The site addressed here, on DNA phosphorothioation-associated protein 4 from Streptosporangiaceae, poses a mixed chemical problem: its helices present aliphatic and aromatic side chains interspersed with polar and charged ones. A binder, here a nanobody, must cover the nonpolar surface without stranding groups that need hydrogen bonds. All structures and effects on binding reported below come from computation, not experiment.

Target sequence: MMTSPSEQRVRRPKGHESLIQQLSKDGDGPFTSMAATLLFAASVGYAQERREQFSETGEPIRYEVFRRSPTAEAFIDSLGVMEHPGDASILSEERLGERVTIFEEYANGGLNYIQGEINASKSRVMDVLLEMVRRADRDQRSGGLPPELGQFFSPPEF

Starting nanobody: EVQLVESGGGLVQPGGSLRLSCAASGVDFVVSQTGWFRQAPGKGREFVATHKRGANGIRTNYADSVKGRFTISRDNAGNSVYLQMNSLRAEDTAVYYCLFFVYLLGGSLELQAYWGQGTQVTVSS

In silico complex, binder last:
Amino acid sequence: MMTSPSEQRVRRPKGHESLIQQLSKDGDGPFTSMAATLLFAASVGYAQERREQFSETGEPIRYEVFRRSPTAEAFIDSLGVMEHPGDASILSEERLGERVTIFEEYANGGLNYIQGEINASKSRVMDVLLEMVRRADRDQRSGGLPPELGQFFSPPEF
Amino acid sequence: EVQLVESGGGLVQPGGSLRLSCAASGVDFVVSQTGWFRQAPGKGREFVATHKRGANGIRTNYADSVKGRFTISRDNAGNSVYLQMNSLRAEDTAVYYCLFFVYLLGGSLELQAYWGQGTQVTVSS
Repeated sequence: MMTSPSEQRVRRPKGHESLIQQLSKDGDGPFTSMAATLLFAASVGYAQERREQFSETGEPIRYEVFRRSPTAEAFIDSLGVMEHPGDASILSEERLGERVTIFEEYANGGLNYIQGEINASKSRVMDVLLEMVRRADRDQRSGGLPPELGQFFSPPEF
Repeated sequence: EVQLVESGGGLVQPGGSLRLSCAASGVDFVVSQTGWFRQAPGKGREFVATHKRGANGIRTNYADSVKGRFTISRDNAGNSVYLQMNSLRAEDTAVYYCLFFVYLLGGSLELQAYWGQGTQVTVSS
């Protein structure tokens, strides 16, 4: 039986429910919804190459919440393509569950990474997130340097 | 507000080459990843290529139909992305759109997608 988009769910890792709430508007965090929080987390997980499985889940989110966001749908599709290079069928409706699994696992990896950054810092959560994004920007602009070398050789005055 | 300006399209014969450019401008944003999509007449928008810098280096990916002929690249000093299109075929005729995923630093840090307005590529004898 094929799963329609209206039936597809996006799982939330149970071990990060507190962090997801903290980062969402319910916890006075920067993201307007749990879906937006997961989208940010997946983008971090993908950048850090952290794709991490999980088995225990909180209340799932209907995929239609993400489909109504052109950003979220485009990002989830992009993850599918990047994880299945040369496999155009990854974007088919029959394989939506695979794209969602990829997204969920990158979101979990991103949440693990974000939690570690928060735990290691005395700064407010918003400032931790801003530094993560600014650091990624500096790494991209370091031009061809491997990411580990870019962290050590990025010139601050340029 | 982020604005994208695409350029480099045009009319070319089969076997020819074109280079598309897309420049993002605005204030207070960081690029997460970029890509190119295209839309042929009477068809839906389809994936062409993506570019991202990850922890283990640059990662690119291509639709099967363009693999080996198209190369995506990014200007490290700026916010421009390019698509080098070689060995063009009639079936490459489409409007090409760049796509940027960005974080808006002056707002909520939410990931936002921005699309270019499109540039026409026509491959014809």

Numbering is sequential along each chain, rather than by an antibody scheme. Mutations are always in the binder, and the starting nanobody is the first working design.

## Design 1: positions 30 and 99

V30->L + L99->A is expected to weaken binding greatly. V30 in CDR1 lies against target V133 and D137, while L99 in CDR3 has no steady target contact. The variant yields no reliable pose, so the loss cannot be traced to either mutation.

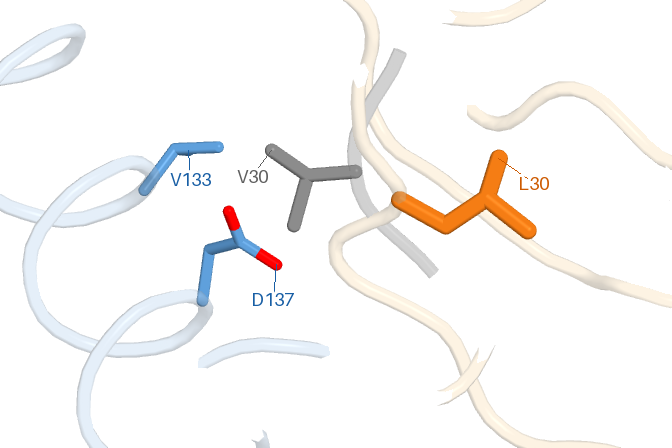
V30->L overlaid on the earlier pose beside target V133 and D137, with the old side chain gray, the new one orange and target residues blue. These views use one predicted model apiece and draw its polar contacts as dashes; the text goes by what most predictions agree on, which may be fewer bonds.

## Design 2: positions 56 and 105

Predicted binding after N56->D + L105->F is much weaker. N56 in CDR2 hydrogen-bonds to target E49, whereas aspartate loses the contact, plausibly through charge repulsion. CDR3 residue 105 only grazes target L130 and R134 in either form. The pose shifts, and other CDR2 contacts disappear.

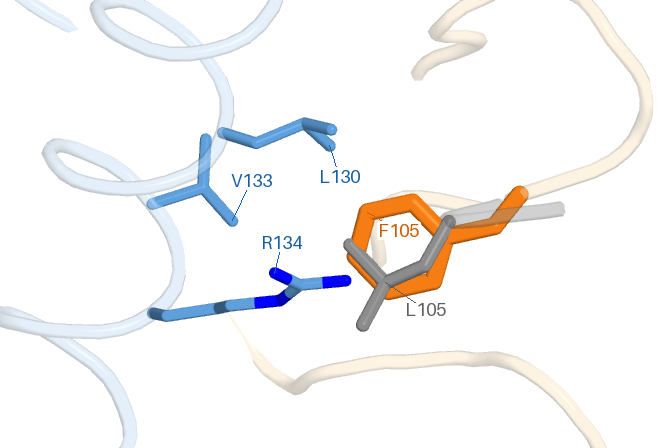
L105->F with target L130, V133 and R134.

## Design 3: positions 33 and 112

With Q33->L + Q112->A installed, the nanobody is predicted to be a superior binder. Q33 in CDR1 skims target Y46, F75 and S78, while leucine settles against target M82. CDR3 residue 112 remains marginal to target T71, so the new nonpolar contact is the likelier cause. This becomes the working design.

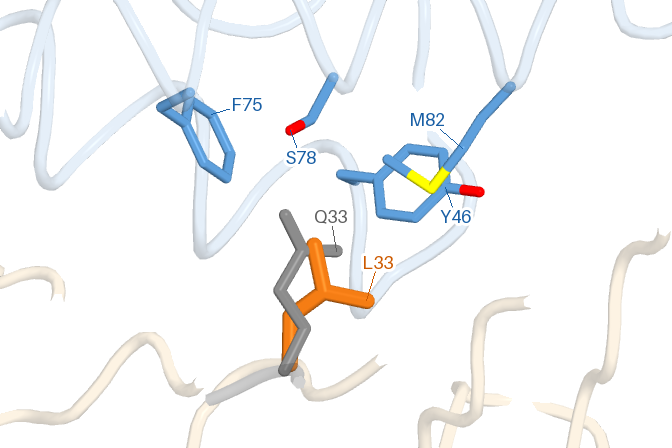
Q33->L with target Y46, F75, S78 and M82.

## Design 4: positions 54 and 110

The model indicates that G54->K + E110->R severely weakens the interface. G54 in CDR2 sits near target A47, and E110 in CDR3 hydrogen-bonds to target T32. Arginine cannot accept those bonds and lysine adds bulk, but no dependable pose emerges to test either explanation.

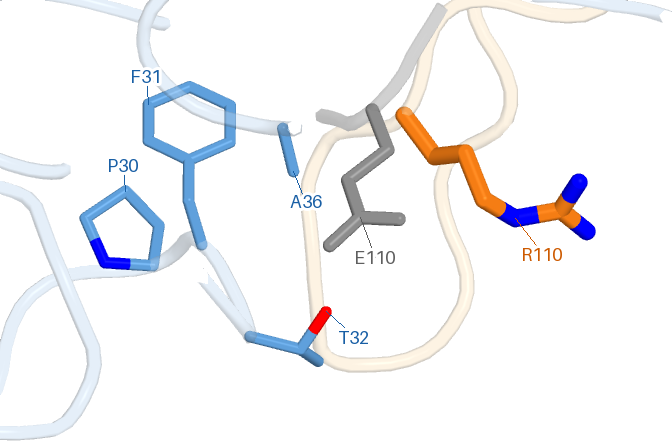
E110->R with target P30, F31, T32 and A36.

## Design 5: position 55

For A55->G, the computed result is essentially unaffected binding. Alanine in CDR2 only brushes target A47 and Q48, and glycine only brushes target L145, suggesting that the methyl group contributes little. The working design keeps A55.

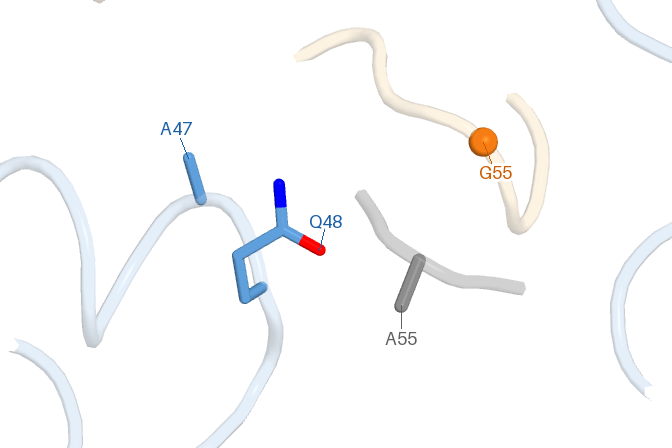
A55->G with target A47 and Q48.

## Design 6: position 103

The Y103->P variant is predicted to bind far worse. Y103 in CDR3 rests against target F40 and V133 and hydrogen-bonds to target S43. Proline removes the ring and hydroxyl and constrains the backbone, any of which could explain why no credible pose remains.

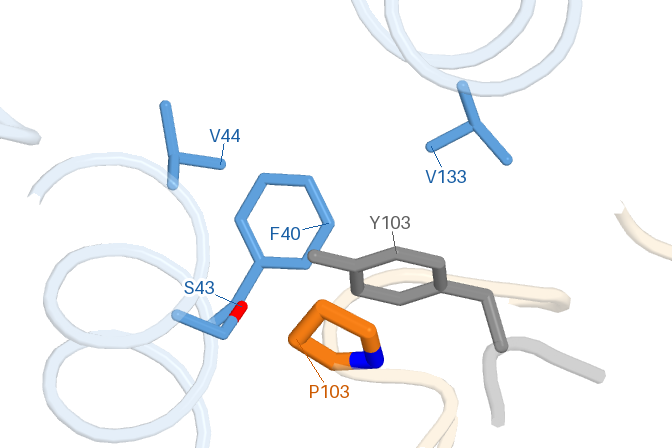
Y103->P overlaid on the earlier pose, with target F40, S43, V44 and V133.

## Design 7: positions 55 and 101

A55->Y + F101->Y is expected to weaken binding. Y55 gains contact with target Q48. In CDR3, Y101 retains phenylalanine's contacts with target A74, F75 and S78 and adds hydrogen bonds, but loses target T71. The contacts do not readily explain the decline, although burying a hydroxyl can cost more than its bonds return.

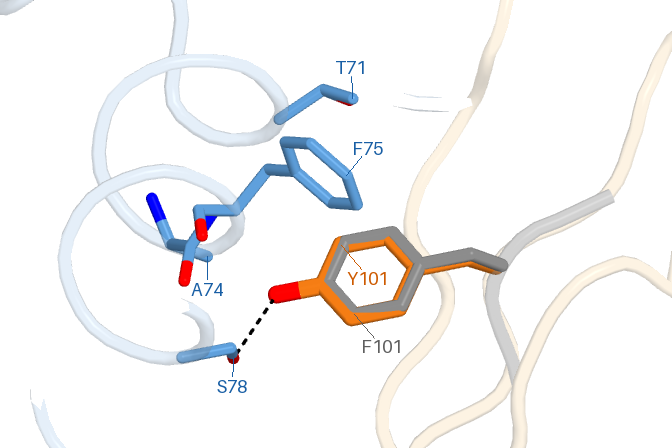
F101->Y with target T71, A74, F75 and S78.

## Design 8: positions 54 and 108

Modelled binding after G54->M + S108->N is much weaker. Both positions remain peripheral, M54 near target A47 and D139, and N108 in CDR3 near target P30. Binder E110 loses its hydrogen bonds to target T32, so the damage may come indirectly from altered loop placement.

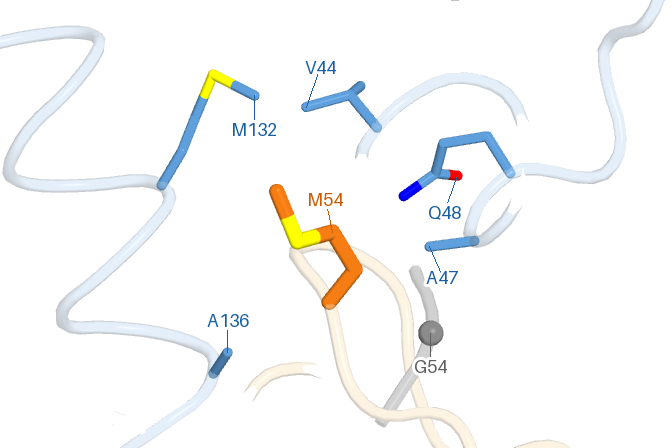
G54->M with the old binder overlaid on the new pose, near target A47, Q48 and A136.

## Design 9: positions 31 and 53

With V31->Y + R53->S, the model predicts an inferior binder. In CDR1, the backbone hydrogen bond from V31 to target Q140 gives way to tyrosine packing. In CDR2, serine keeps arginine's contact with that glutamine and bonds to its backbone. The exchange appears unfavorable, though neither mutation is isolated.

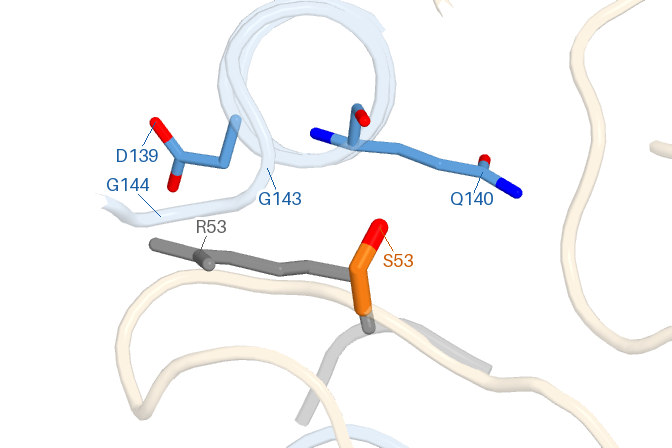
R53->S with target D139, Q140, G143 and G144.

## Design 10: positions 33 and 109

In the model, L33->I + L109->G sharply weakens the interface. L109 in CDR3 covers target M126, L129 and L130, a hydrophobic patch that glycine cannot fill. That vacancy is the probable cause, although residue 33 also trades target M82 for Y46.

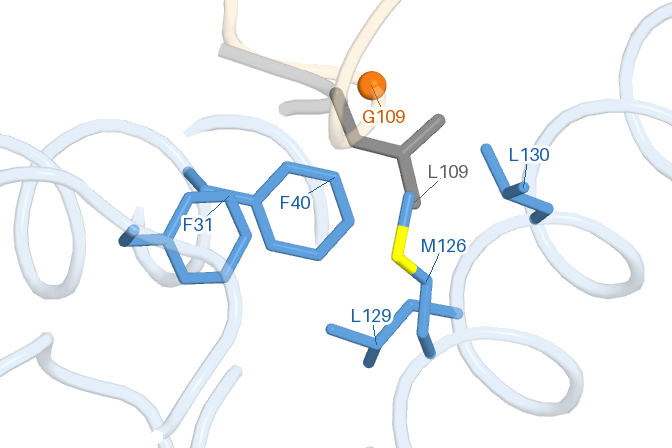
L109->G with target F31, F40, M126, L129 and L130.

## Design 11: position 32

The predicted result of S32->F is improved binding. Serine in CDR1 scarcely reaches target S43, whereas phenylalanine spans target S43, Y46, A47 and F75. Burying this surface apparently outweighs the loss of binder E110's hydrogen bonds to target T32. The working design adopts F32.

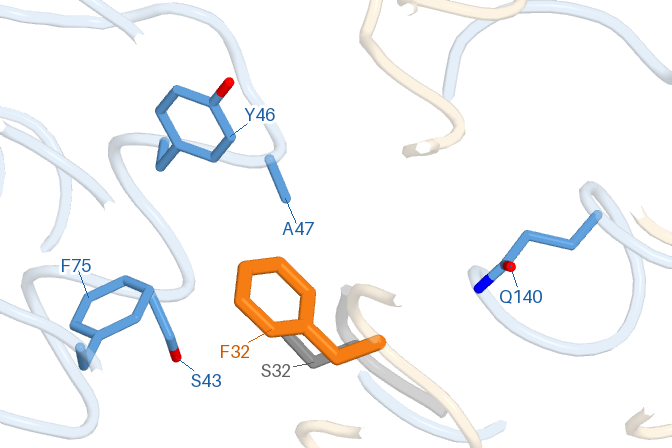
S32->F with target S43, Y46, A47, F75 and Q140.

## Design 12: position 32

The F32->L variant is computed to bind about equally well. Leucine keeps target S43, A47 and F75, while binder L33 picks up the released target Y46. Hydrophobic bulk therefore seems to matter more than aromaticity. F32 is retained.

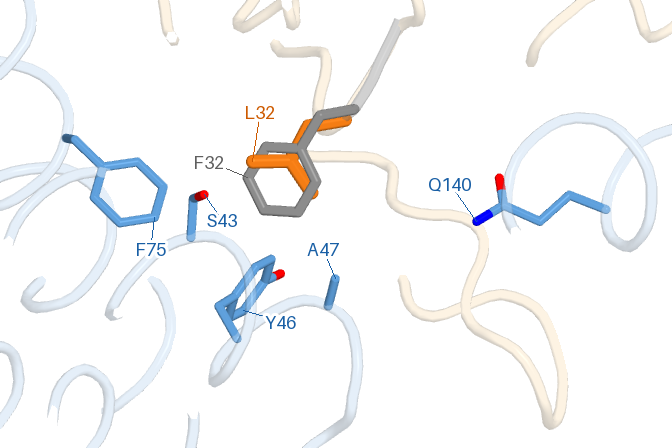
F32->L with target S43, Y46, A47, F75 and Q140.

## Design 13: positions 33 and 105

L33->R + L105->E is expected to weaken binding severely. L33 contacts target M82, and L105 lies at the edge of target L130 and V133. Both mutations bring charge to nonpolar surroundings, a plausible liability, but the variant cannot be placed with confidence.

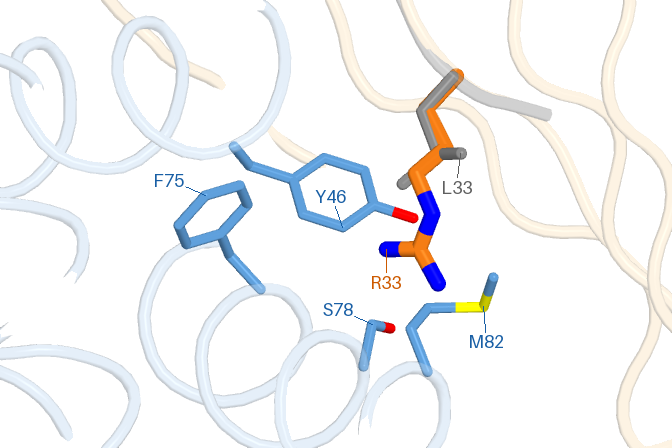
L33->R with target Y46, F75, S78 and M82.

## Design 14: positions 53 and 103

Predicted binding after R53->N + Y103->N is far weaker. N53 moves its hydrogen bond from the backbone of target G143 to that of Q140. N103 keeps target V133 but loses F40 and S43. Together with the proline result, this points to a need for the large tyrosine side chain.

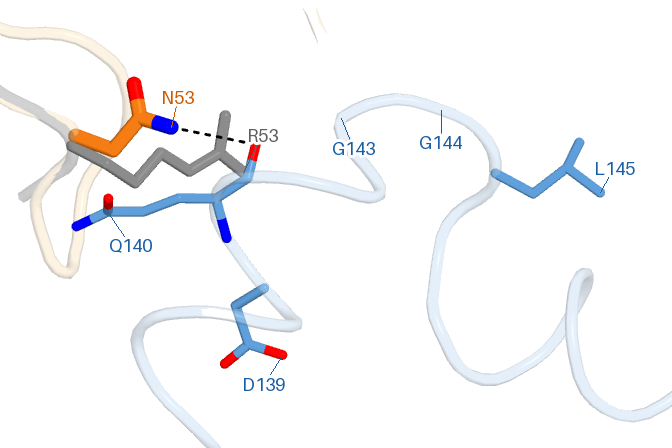
R53->N with target D139, Q140, G143, G144 and L145.

## Design 15: positions 56 and 109

With N56->K + L109->V installed, the binder is predicted to be roughly equivalent. Lysine turns the hydrogen bond to target E49 into a salt bridge. Valine exchanges target M126 for L130 while keeping F31, F40, L129 and V133. Both seem chemically compatible, though their effects could offset each other. Neither is carried forward.

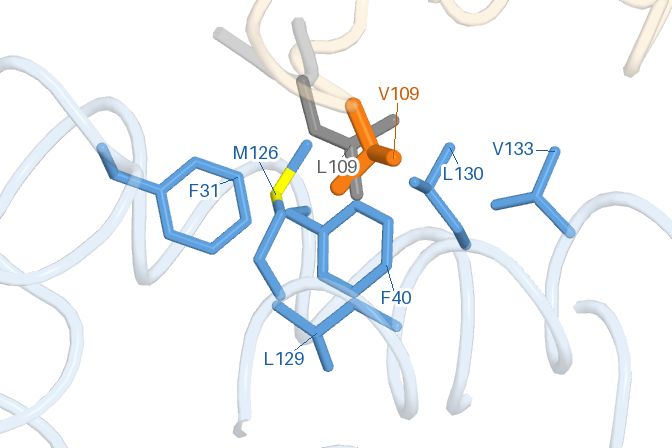
L109->V with target F31, F40, M126, L129, L130 and V133.

## Design 16: positions 54 and 59

The model indicates that G54->S + R59->W weakens the interface. R59 in CDR2 forms a salt bridge with target E49, whereas tryptophan finds no stable partner. Residue 54 stays marginal, moving from target A47 toward G144. The lost ion pair is the most direct explanation.

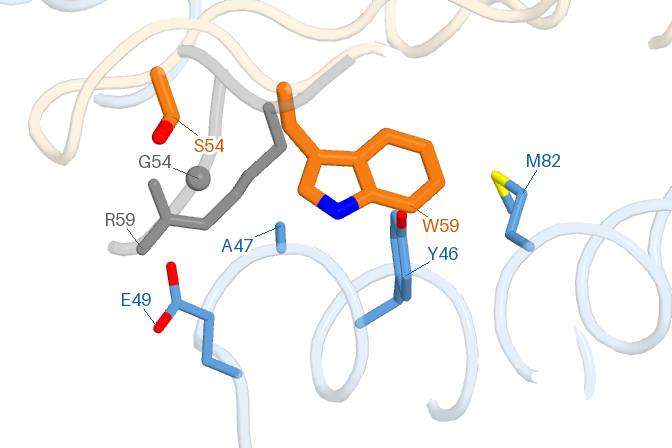
R59->W and G54->S with target Y46, A47, E49 and M82.

## Design 17: positions 52 and 111

For K52->R + L111->F, the computed result is improved binding. In CDR2, arginine gives up lysine's hydrogen bond to the backbone of target Y46 but lies along both Y46 and A47. In CDR3, phenylalanine extends leucine's contacts from target L39 and T71 to S43 and F75. Broader packing probably accounts for the gain, and both mutations enter the working design.

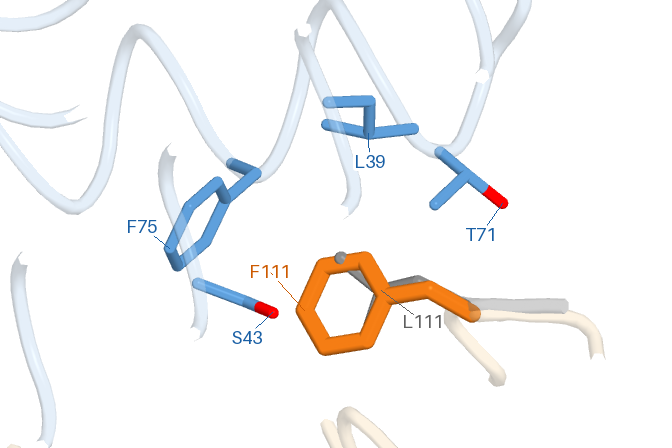
L111->F with target L39, S43, T71 and F75.

## Design 18: positions 32 and 54

The F32->N + G54->Y variant is predicted to bind far worse. Asparagine loses the close fit to target S43, Y46 and F75, consistent with a preference for hydrophobic bulk there. Y54 reaches target E49 but may also contribute to the loss, since every design replacing G54 fares worse.

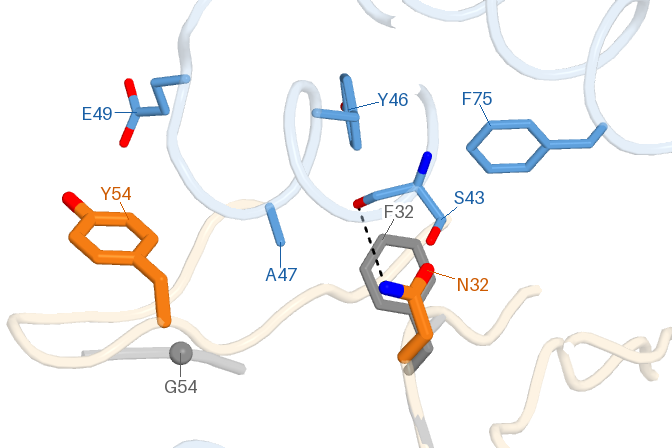
F32->N and G54->Y with target S43, Y46, A47, E49 and F75.

## The final design and what the site favors

Design 17 is the best overall, carrying S32->F + Q33->L + K52->R + L111->F + Q112->A. Its interface is modelled with confidence, and its predicted binding is far stronger than that of the starting nanobody.

Final sequence: EVQLVESGGGLVQPGGSLRLSCAASGVDFVVFLTGWFRQAPGKGREFVATHRRGANGIRTNYADSVKGRFTISRDNAGNSVYLQMNSLRAEDTAVYYCLFFVYLLGGSLEFAAYWGQGTQVTVSS

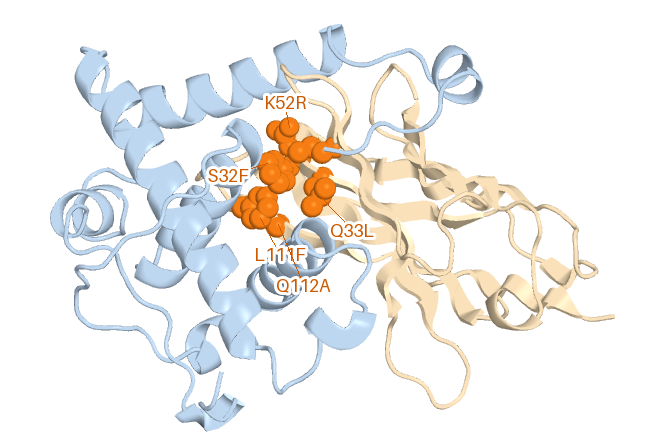
The final complex, with the target pale blue, the binder pale orange and side chains that differ from the start as orange spheres.

The predictions favor broad hydrophobic coverage of the target's helices. The clearest evidence is for phenylalanine or leucine at binder position 32, facing target S43 and F75, and tyrosine at 103, facing target F40, S43 and V133. Paired mutations support leucine at 33 against target M82, phenylalanine at 101 and 111 around target F75, and a branched aliphatic residue at 109 near target L129. Around this core, the model favors arginine at 52 along target Y46 and at 59 opposite target E49.

The predictions disfavor small or polar replacements in the hydrophobic core, proline at 103 and, more tentatively, charge at 33 or 105 and an acid facing target E49. Glycine remains the cautious choice at 54, although it is never replaced alone. Added hydrogen bonds do not by themselves signal a gain, as each predicted improvement comes with additional nonpolar packing.